# Shaping a minibinder for a polymer-forming protein

The target is a polymer-forming protein from Desulfovibrio litoralis, possibly a single domain of it, and the binder is an 83-residue miniprotein. Every structure and effect described here is a model's prediction, plausible but unchecked by experiment.

Target sequence: MSKDEFNAFLGTGTIYEGHLNFSGAVRIDGQFKGDIESDGTLILGKDAKVQATVHVGQLIVSGCITGEMKIAKKTIIHKTARLIGTLNTPVLVMEEGAVVQGTVNMLQGDAAIQSVGLVGELSEGKVELIE

Starting binder: SNLEEFMKEVMRIMDRYWRLLRRRGVKNPVAYINGTKVDEKGTMRTRMEFTEKDEDGEEKYLGEIEIEAKDGKVRIIKKKYLN

In silico complex, binder last:
């Protein structure tokens, strides 16, 4: 999203609980609890503390978020970020230092339809990301 | 799920390469992970690129790997500039 499409800013000290639906771009630097829906870009600043179900086009995180995140296009996780829960995103950009704890799913396109009957032999060498 | 387990290995491999890059003097490594492709036989593949980010936010490409889960094993099947 371009700077021209920035629609709202929830600054440090804002405390909101509810449902947020938007187009374009929204930045949150404060506290939010609830649900967030958009085809646009959600930006969480370093001071953000968000507990939400998130369905957005693009997610950019520098602060803290907990919940379920379904991202349509791209997730960018900066070094200061803490992300806890379930993240579904087709593209992930991650800076060293960031913390992601929980489940990350990165399935693209129609591959999910083809995978239903064909997966099942993957070994489980699995470790969550560490800080 | 098998996809979730694959992604855990992808993230673990990312962490190992971050440590490798840090040992080589890279200060702020960044990983770009493209979405997982699954073929009709259940083989899973994802591609990961690494950059170095300076204090001004400029990024320099360092290299890339491709990771595959096939026949119950996860392995790196391609590398560029990351030996």
């Amino acid at each position: 999203m371009s700077k021209d499409e920035f629609n709202a800013f929830l600054g440090t000290g804002t405390i909101y609980e509810g449902h947020l639906n938007f187009s374009g771009a929204v930045r949150i630097d404060g506290q939010f609890k609830g649900d967030i829906e958009s085809d646009g870009t959600l930006i969480l600043g370093k001071d953000a503390k968000v507990q939400a179900t998130v369905h957005v086009g693009q997610l950019i995180v520098s602060g803290c978020i907990t919940g379920e995140m379904k991202i349509a296009k791209k997730t960018i996780i900066h070094k200061t970020a803490r992300l806890i829960g379930t993240l579904n995103t087709p593209v992930l950009v991650m800076e060293e230092g960031a913390v992601v704890q929980g489940t990350v799913n990165m399935l693209q396109g129609d591959a999910a339809i083809q995978s239903v009957g064909l997966v099942g032999e993957l070994s489980e060498g699995k470790v969550e990301l560490i800080e | 799920s098998n996809l979730e387990e694959f992604m855990k290995e992808v993230m673990r491999i990312m962490d190992r390469y971050w440590r490798l890059l840090r040992r080589r003097g890279v200060k702020n490594p960044v990983a770009y992970i493209n979405g997982t492709k699954v073929d009709e036989k259940g083989t899973m593949r994802t591609r990961m690129e690494f950059t170095e980010k300076d204090e001004d936010g400029e990024e320099k490409y360092l290299g890339e790997i491709e990771i595959e889960a096939k026949d119950g094993k996860v392995r790196i099947i391609k590398k560029k500039y990351l030996n």

The starting design sits on the target mainly through its first strand and first helix. The strand pairs with the target's backbone: binder P29, A31 and I33 hydrogen-bond to target E96, M94 and L92. In the following loop, binder G35 bonds to target P90, and binder T36 to target M106 and Q108.

Along the helix, binder L3, M7, M11, M14 and W18 cover a largely hydrophobic surface that includes target L92, M94, V104, M106 and L107. Binder R22 and K53 form salt bridges with target E96 and E95, respectively.

Each mutant is built on the best design so far, called the template, and compared with it.

## K41V

The K41V mutant is predicted to bring no real gain or loss in binding. Position 41 lies in a binder loop, where neither lysine nor valine makes steady contact with the target. Exchanging a long, charged side chain for a short, branched one seems to matter little here, and the starting design remains the template.

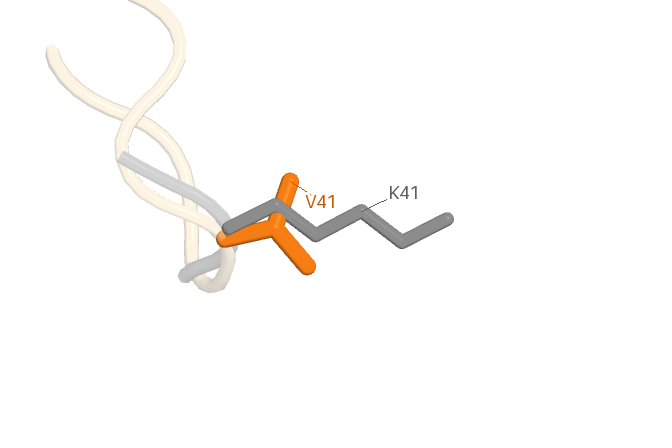
K41V, with the old binder laid onto the new pose and no target residue near enough to draw; close-ups show the old side chain in gray, the new one in orange and target residues in blue. Dashes in these pictures mark polar contacts in a single prediction; the text goes by what most predictions agree on, which may be fewer bonds.

## W18N

With W18N in place, the binder is expected to bind far worse. In the template, this helix tryptophan lays its broad ring against target M94, E95 and E96. With asparagine, the model finds no reliable placement for the binder. A small polar amide probably cannot replace so much packing surface.

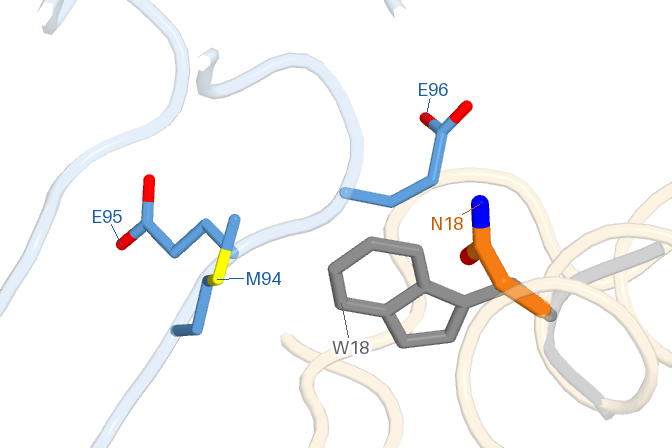
W18N beside target M94, E95 and E96, with the mutant laid onto the template's pose.

## K8D

K8D renders the binder much weaker in the prediction. Neither the old lysine nor the new aspartate at this helix position touches the target steadily, yet the binder shifts. The change reverses a charge and introduces a residue poorly suited to helices, but no lost contact at this position accounts for the result.

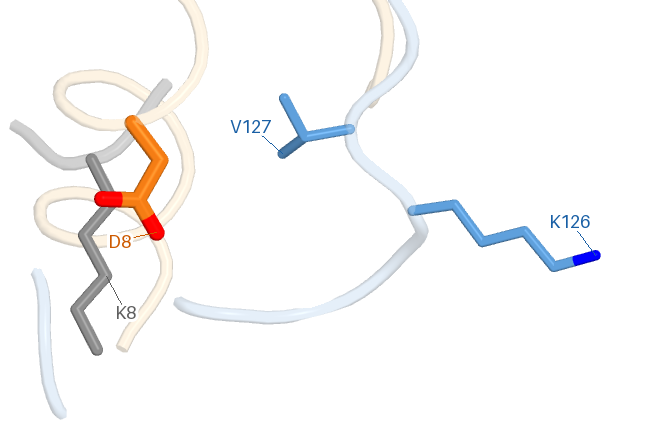
K8D with target K126 and V127.

## M11P

M11P leaves the modelled hold on the target far looser. Binder M11 packs from the middle of the helix against target L92 and M94, and the proline mutant has no dependable bound arrangement. Proline removes the long hydrophobic side chain and lacks the amide hydrogen a helix needs, so both packing and helix shape may suffer.

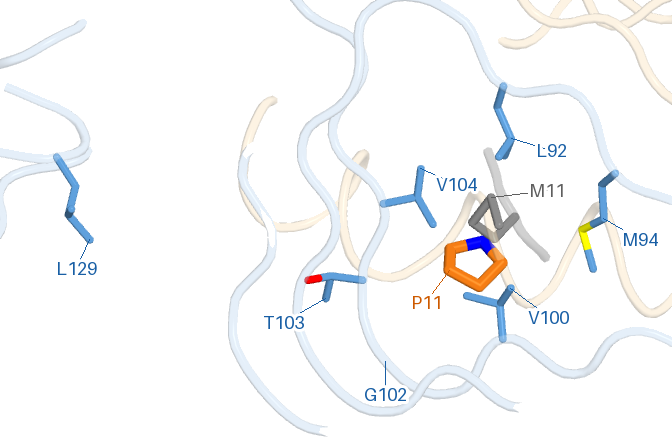
M11P with target L92, M94, V100, G102, T103, V104 and L129.

## W18F

If W18F is tested, it should come out about level with the template. Phenylalanine keeps the packing against target E95 and E96, although it gives up tryptophan's contact with target M94. Read alongside W18N, this suggests that position 18 needs a sizeable ring face, which either aromatic residue can supply. The template keeps W18.

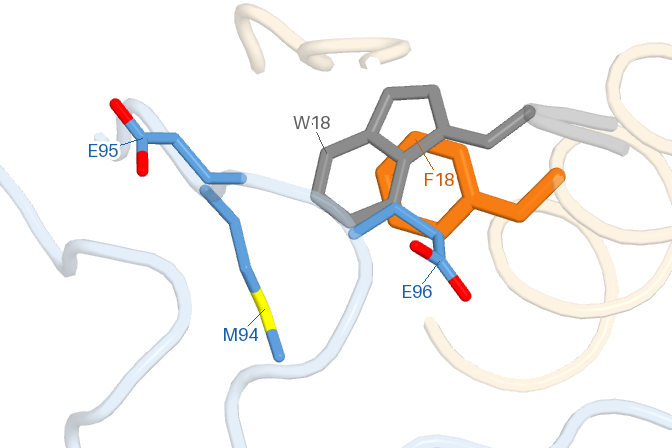
W18F with target M94, E95 and E96.

## K8L

For K8L, the predicted verdict on binding is strongly unfavorable. Binder K8 has no steady target partner, yet with leucine the model cannot settle on a complex. Leucine suits helices, so poor helix formation cannot explain both this mutant and K8D. Both remove a positive charge, which may matter, though the contacts do not show how.

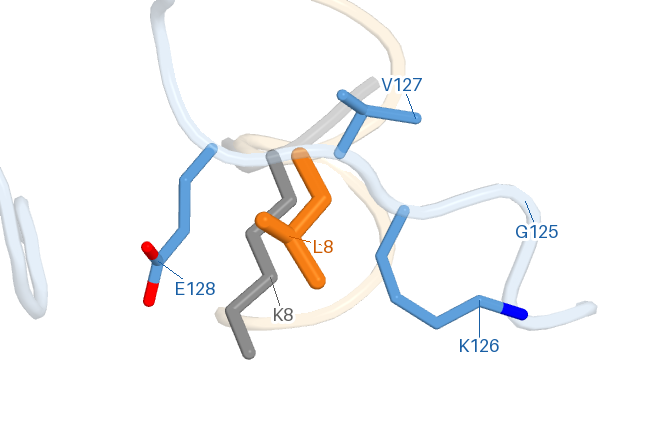
K8L near target G125, K126, V127 and E128, with the mutant laid onto the template's pose.

## G35E

The G35E mutant is predicted to bind worse and is dropped. Glycine in this binder loop makes a backbone hydrogen bond with target P90, whereas glutamate only grazes that residue. Binder T36 gains packing against target M106 but loses its backbone-to-backbone bond there, and binder V30 loses contact with target E95. A long, charged side chain appears to unsettle the loop.

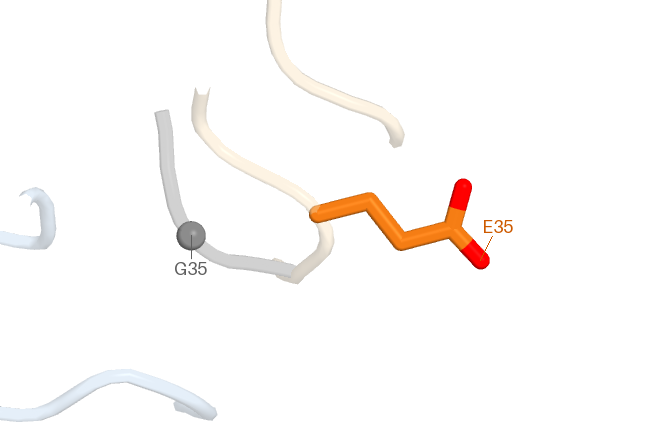
G35E, with the old binder laid onto the new pose and no target residue near enough to draw.

## I33L

Carrying I33L, the binder plausibly binds worse, according to the model. Isoleucine in the pairing strand packs against target L92 and M106. Leucine preserves the backbone bond to L92 and the packing on M106, but no longer packs on L92. The two side chains are isomers, so shape is the likely cause: isoleucine branches next to the backbone, which favors strands and places its bulk differently.

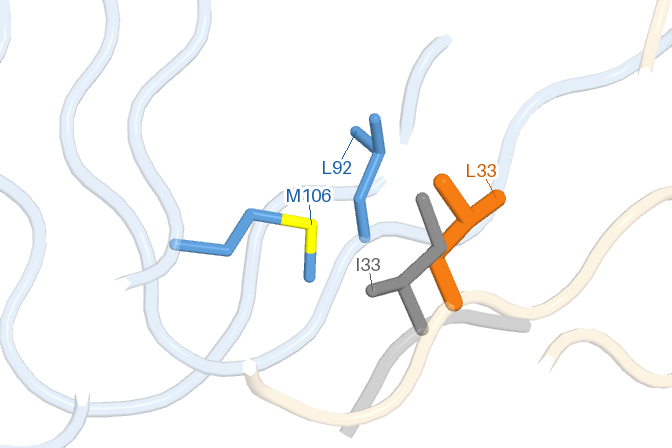
I33L with target L92 and M106.

## E5S

E5S renders the binder neither more nor less potent in the prediction. Near the start of the helix, glutamate merely brushes target G125, while serine rests against target L122. This small peripheral contact brings no evident benefit, and the change is not carried forward.

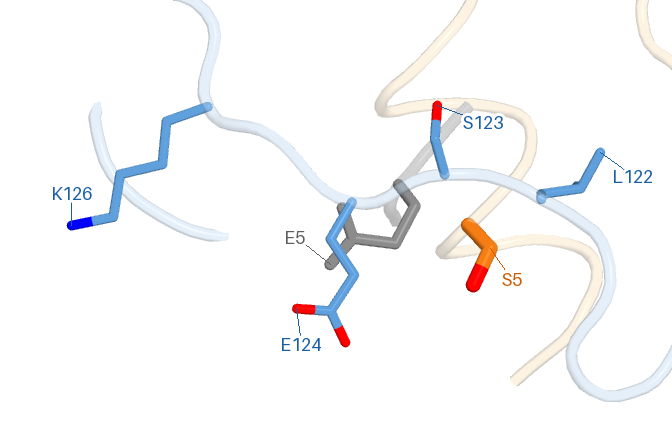
E5S with target L122, S123, E124 and K126.

## G35P

G35P leaves the predicted hold on the target tighter. The binder shifts, and glycine's backbone bond to target P90 gives way to packing of the proline ring against target P90, V91 and Q108. Unlike the glutamate tried earlier, proline offers a compact nonpolar surface and restricts the backbone, which may hold the loop in a useful shape. This mutant becomes the template.

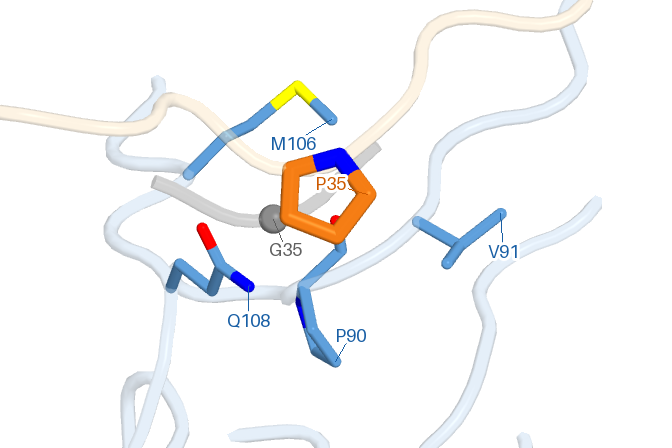
G35P with target P90, V91, M106 and Q108.

## E40K

If E40K is tested, it is expected to fall behind the template, which now contains P35. Neither residue at this binder loop position has a steady target contact. The binder nevertheless moves, and its T36 loses the backbone bond to target Q108. The charge reversal seems to act indirectly, by a route the contacts do not reveal.

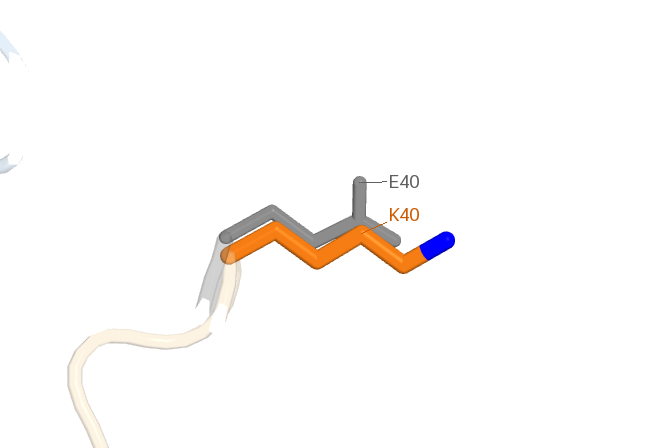
E40K, with no target residue near enough to draw.

## D15N

For D15N, the computed verdict on binding is unfavorable. The change removes a negative charge from the binder helix while keeping nearly the same shape, and neither side chain engages the target steadily. In the shifted complex, binder M11 picks up a contact with target M94 that the current template lacks, but binder T36 loses its backbone bond to target Q108. Why the binder moves is unclear.

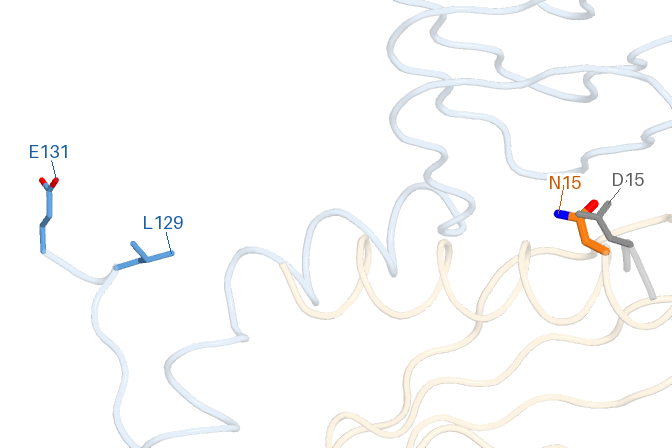
D15N with target L129 and E131.

## M7V

The M7V mutant is predicted to bind worse and is set aside. Valine packs against the same target residues as methionine, V104 and M106, while the binder shifts and its T36 gains a hydrogen bond to the backbone of target M106. Keeping the same partners need not mean keeping the same fit. Valine is shorter and less comfortable in a helix, so it may cover this patch less well.

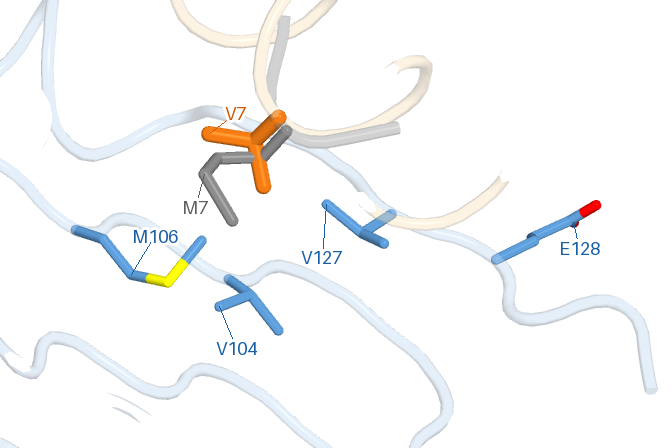
M7V with target V104, M106, V127 and E128.

## T36Y

With T36Y in place, the binder is expected to bind far worse. Threonine in this loop makes backbone bonds with target M106 and Q108. Tyrosine retains the M106 bond, adds hydrogen bonds to target N105 and the M106 backbone, and packs against target N105, M106 and L107. Binder M11 also gains contact with target M94.

However, the Q108 bond disappears and the binder moves. The bulky ring may win its contacts at the expense of the overall fit, a reminder that a residue can touch more of the target without improving the design.

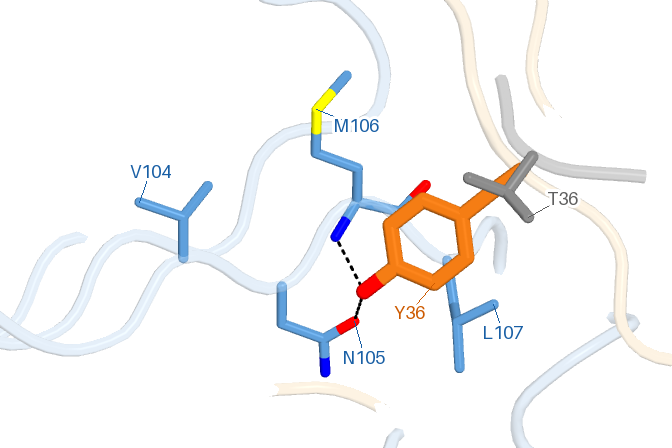
T36Y with target V104, N105, M106 and L107.

## P29L

P29L renders the binder far less potent in the model. Proline at the start of the pairing strand packs against target E96 and bonds to its backbone. With leucine, no trustworthy complex emerges. Leucine could in principle make the same backbone bond, so the loss more likely reflects proline's compact shape or its restraint on the strand's entrance.

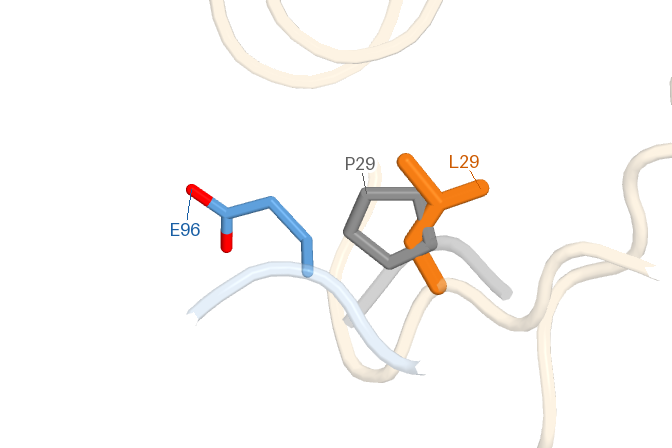
P29L beside target E96, with the mutant laid onto the template's pose.

## A31L

A31L leaves the predicted hold on the target much looser. Binder A31 pairs with the backbone of target M94, and the leucine mutant cannot be placed with confidence. Alternating residues in a strand point the same way, so position 31 should share a face with binder P29 and I33. Leucine may crowd that face, where the binder helix also meets target M94.

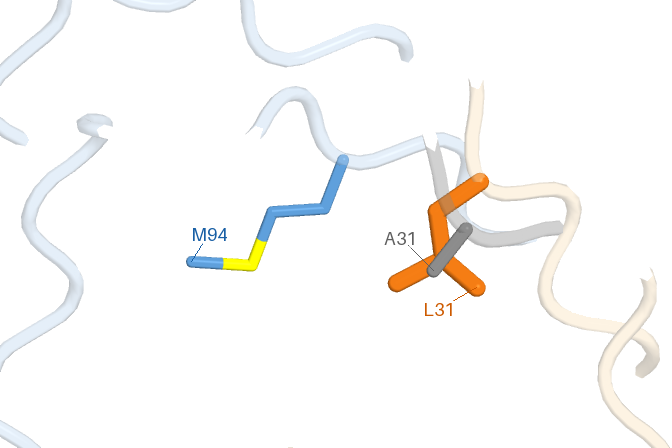
A31L beside target M94, with the mutant laid onto the template's pose.

## R22A

If R22A is tested, it should come out far behind the template. Arginine reaches from the binder helix to target E96, packing against it and forming a salt bridge. Alanine makes no lasting contact, and the binder shifts. The arginine probably anchors this end of the helix, although the change removes length and charge together and cannot separate their contributions.

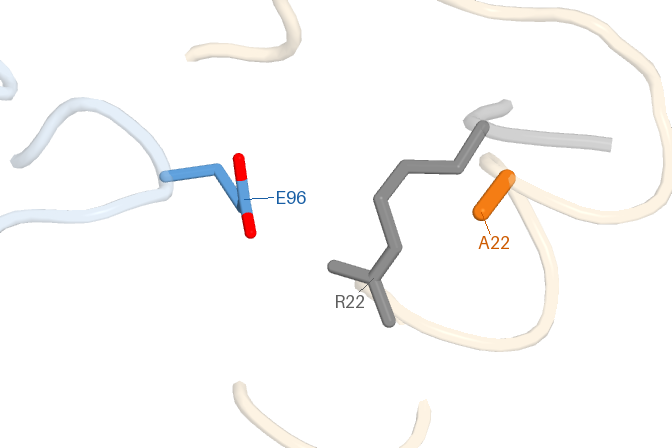
R22A with target E96.

## P35M

For P35M, the modelled verdict on binding is strongly unfavorable. Proline's contacts with target P90, V91 and Q108 are replaced by methionine packing on target L107. The binder moves, and its T36 loses the backbone bond to target Q108. Together with G35E, this suggests that the loop suits a compact ring better than a long, flexible side chain, whether charged or nonpolar.

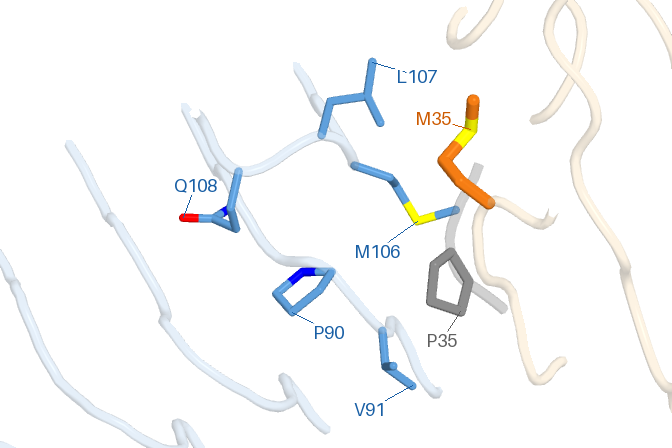
P35M with target P90, V91, M106, L107 and Q108.

## L3E

The L3E mutant is predicted to bind better and is kept. Leucine at the start of the binder helix packs only against target L107. Glutamate preserves that contact, adds packing against target N105 and hydrogen-bonds to the backbone of target M106. The binder shifts, and its M11 regains contact with target M94.

Glutamate probably suits this edge because its methylene groups can pack while its carboxylate accepts a hydrogen bond. A negative charge is also generally favorable near a helix's amino terminus.

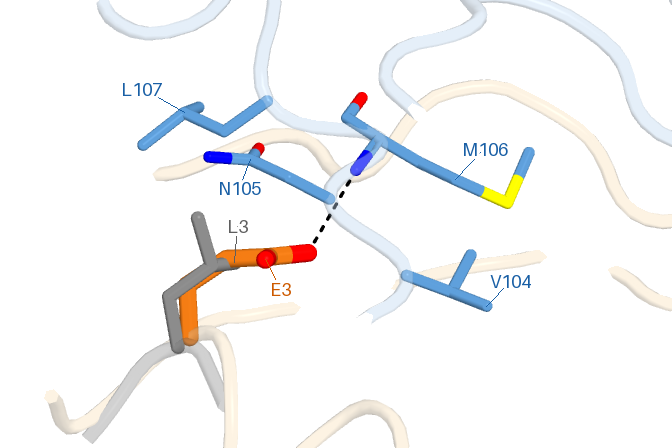
L3E with target V104, N105, M106 and L107, with the old binder laid onto the new pose.

## The resulting design

The best design is L3E+G35P, which is predicted to bind far better than the starting design and has a confidently modelled interface.

Final binder: SNEEEFMKEVMRIMDRYWRLLRRRGVKNPVAYINPTKVDEKGTMRTRMEFTEKDEDGEEKYLGEIEIEAKDGKVRIIKKKYLN

The strand pairing and both salt bridges persist. Binder P35 now rests on target P90 and V91, and binder I76, I77 and K78 meet the target's tail at I130, L129 and V127, respectively.

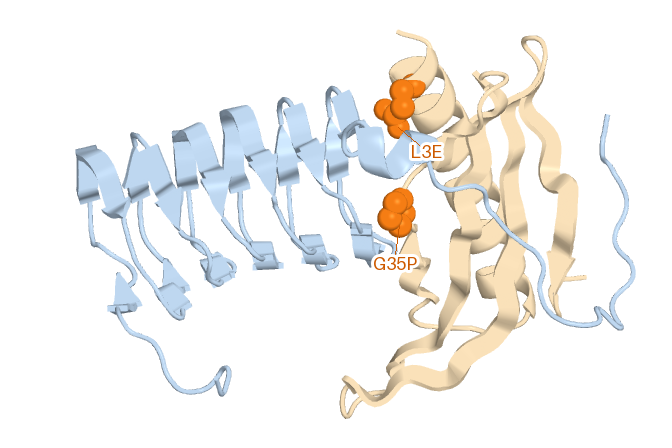
The whole final complex, with the target in pale blue, the binder in pale orange and the side chains that differ from the start as orange spheres.

## What this target wants from a binder

The predictions favor a strand paired with target L92, M94 and E96, with a helix covering the adjacent hydrophobic surface. In the binder strand, they favor proline at 29, a small alanine at 31 and beta-branched isoleucine at 33; leucine fares worse at all three. In the following loop, they favor proline at 35 and the modestly sized threonine at 36.

Along the binder helix, they favor glutamate at 3 to reach the backbone of target M106, methionines at 7 and 11 to cover target M94, V104 and M106, an aromatic ring at 18, and arginine at 22 to pair with target E96. Binder M14 and K53 also contribute contacts, but their alternatives are unexplored.

The predictions disfavor proline in the middle of the helix, shrinking binder positions 7 or 22, a small polar residue at 18, long flexible side chains at 35 and a bulky ring at 36. They also favor retaining binder K8, D15 and E40, although none touches the target steadily. Positions 5 and 41 tolerate the substitutions tried, but lack of contact alone does not make a residue safe to change.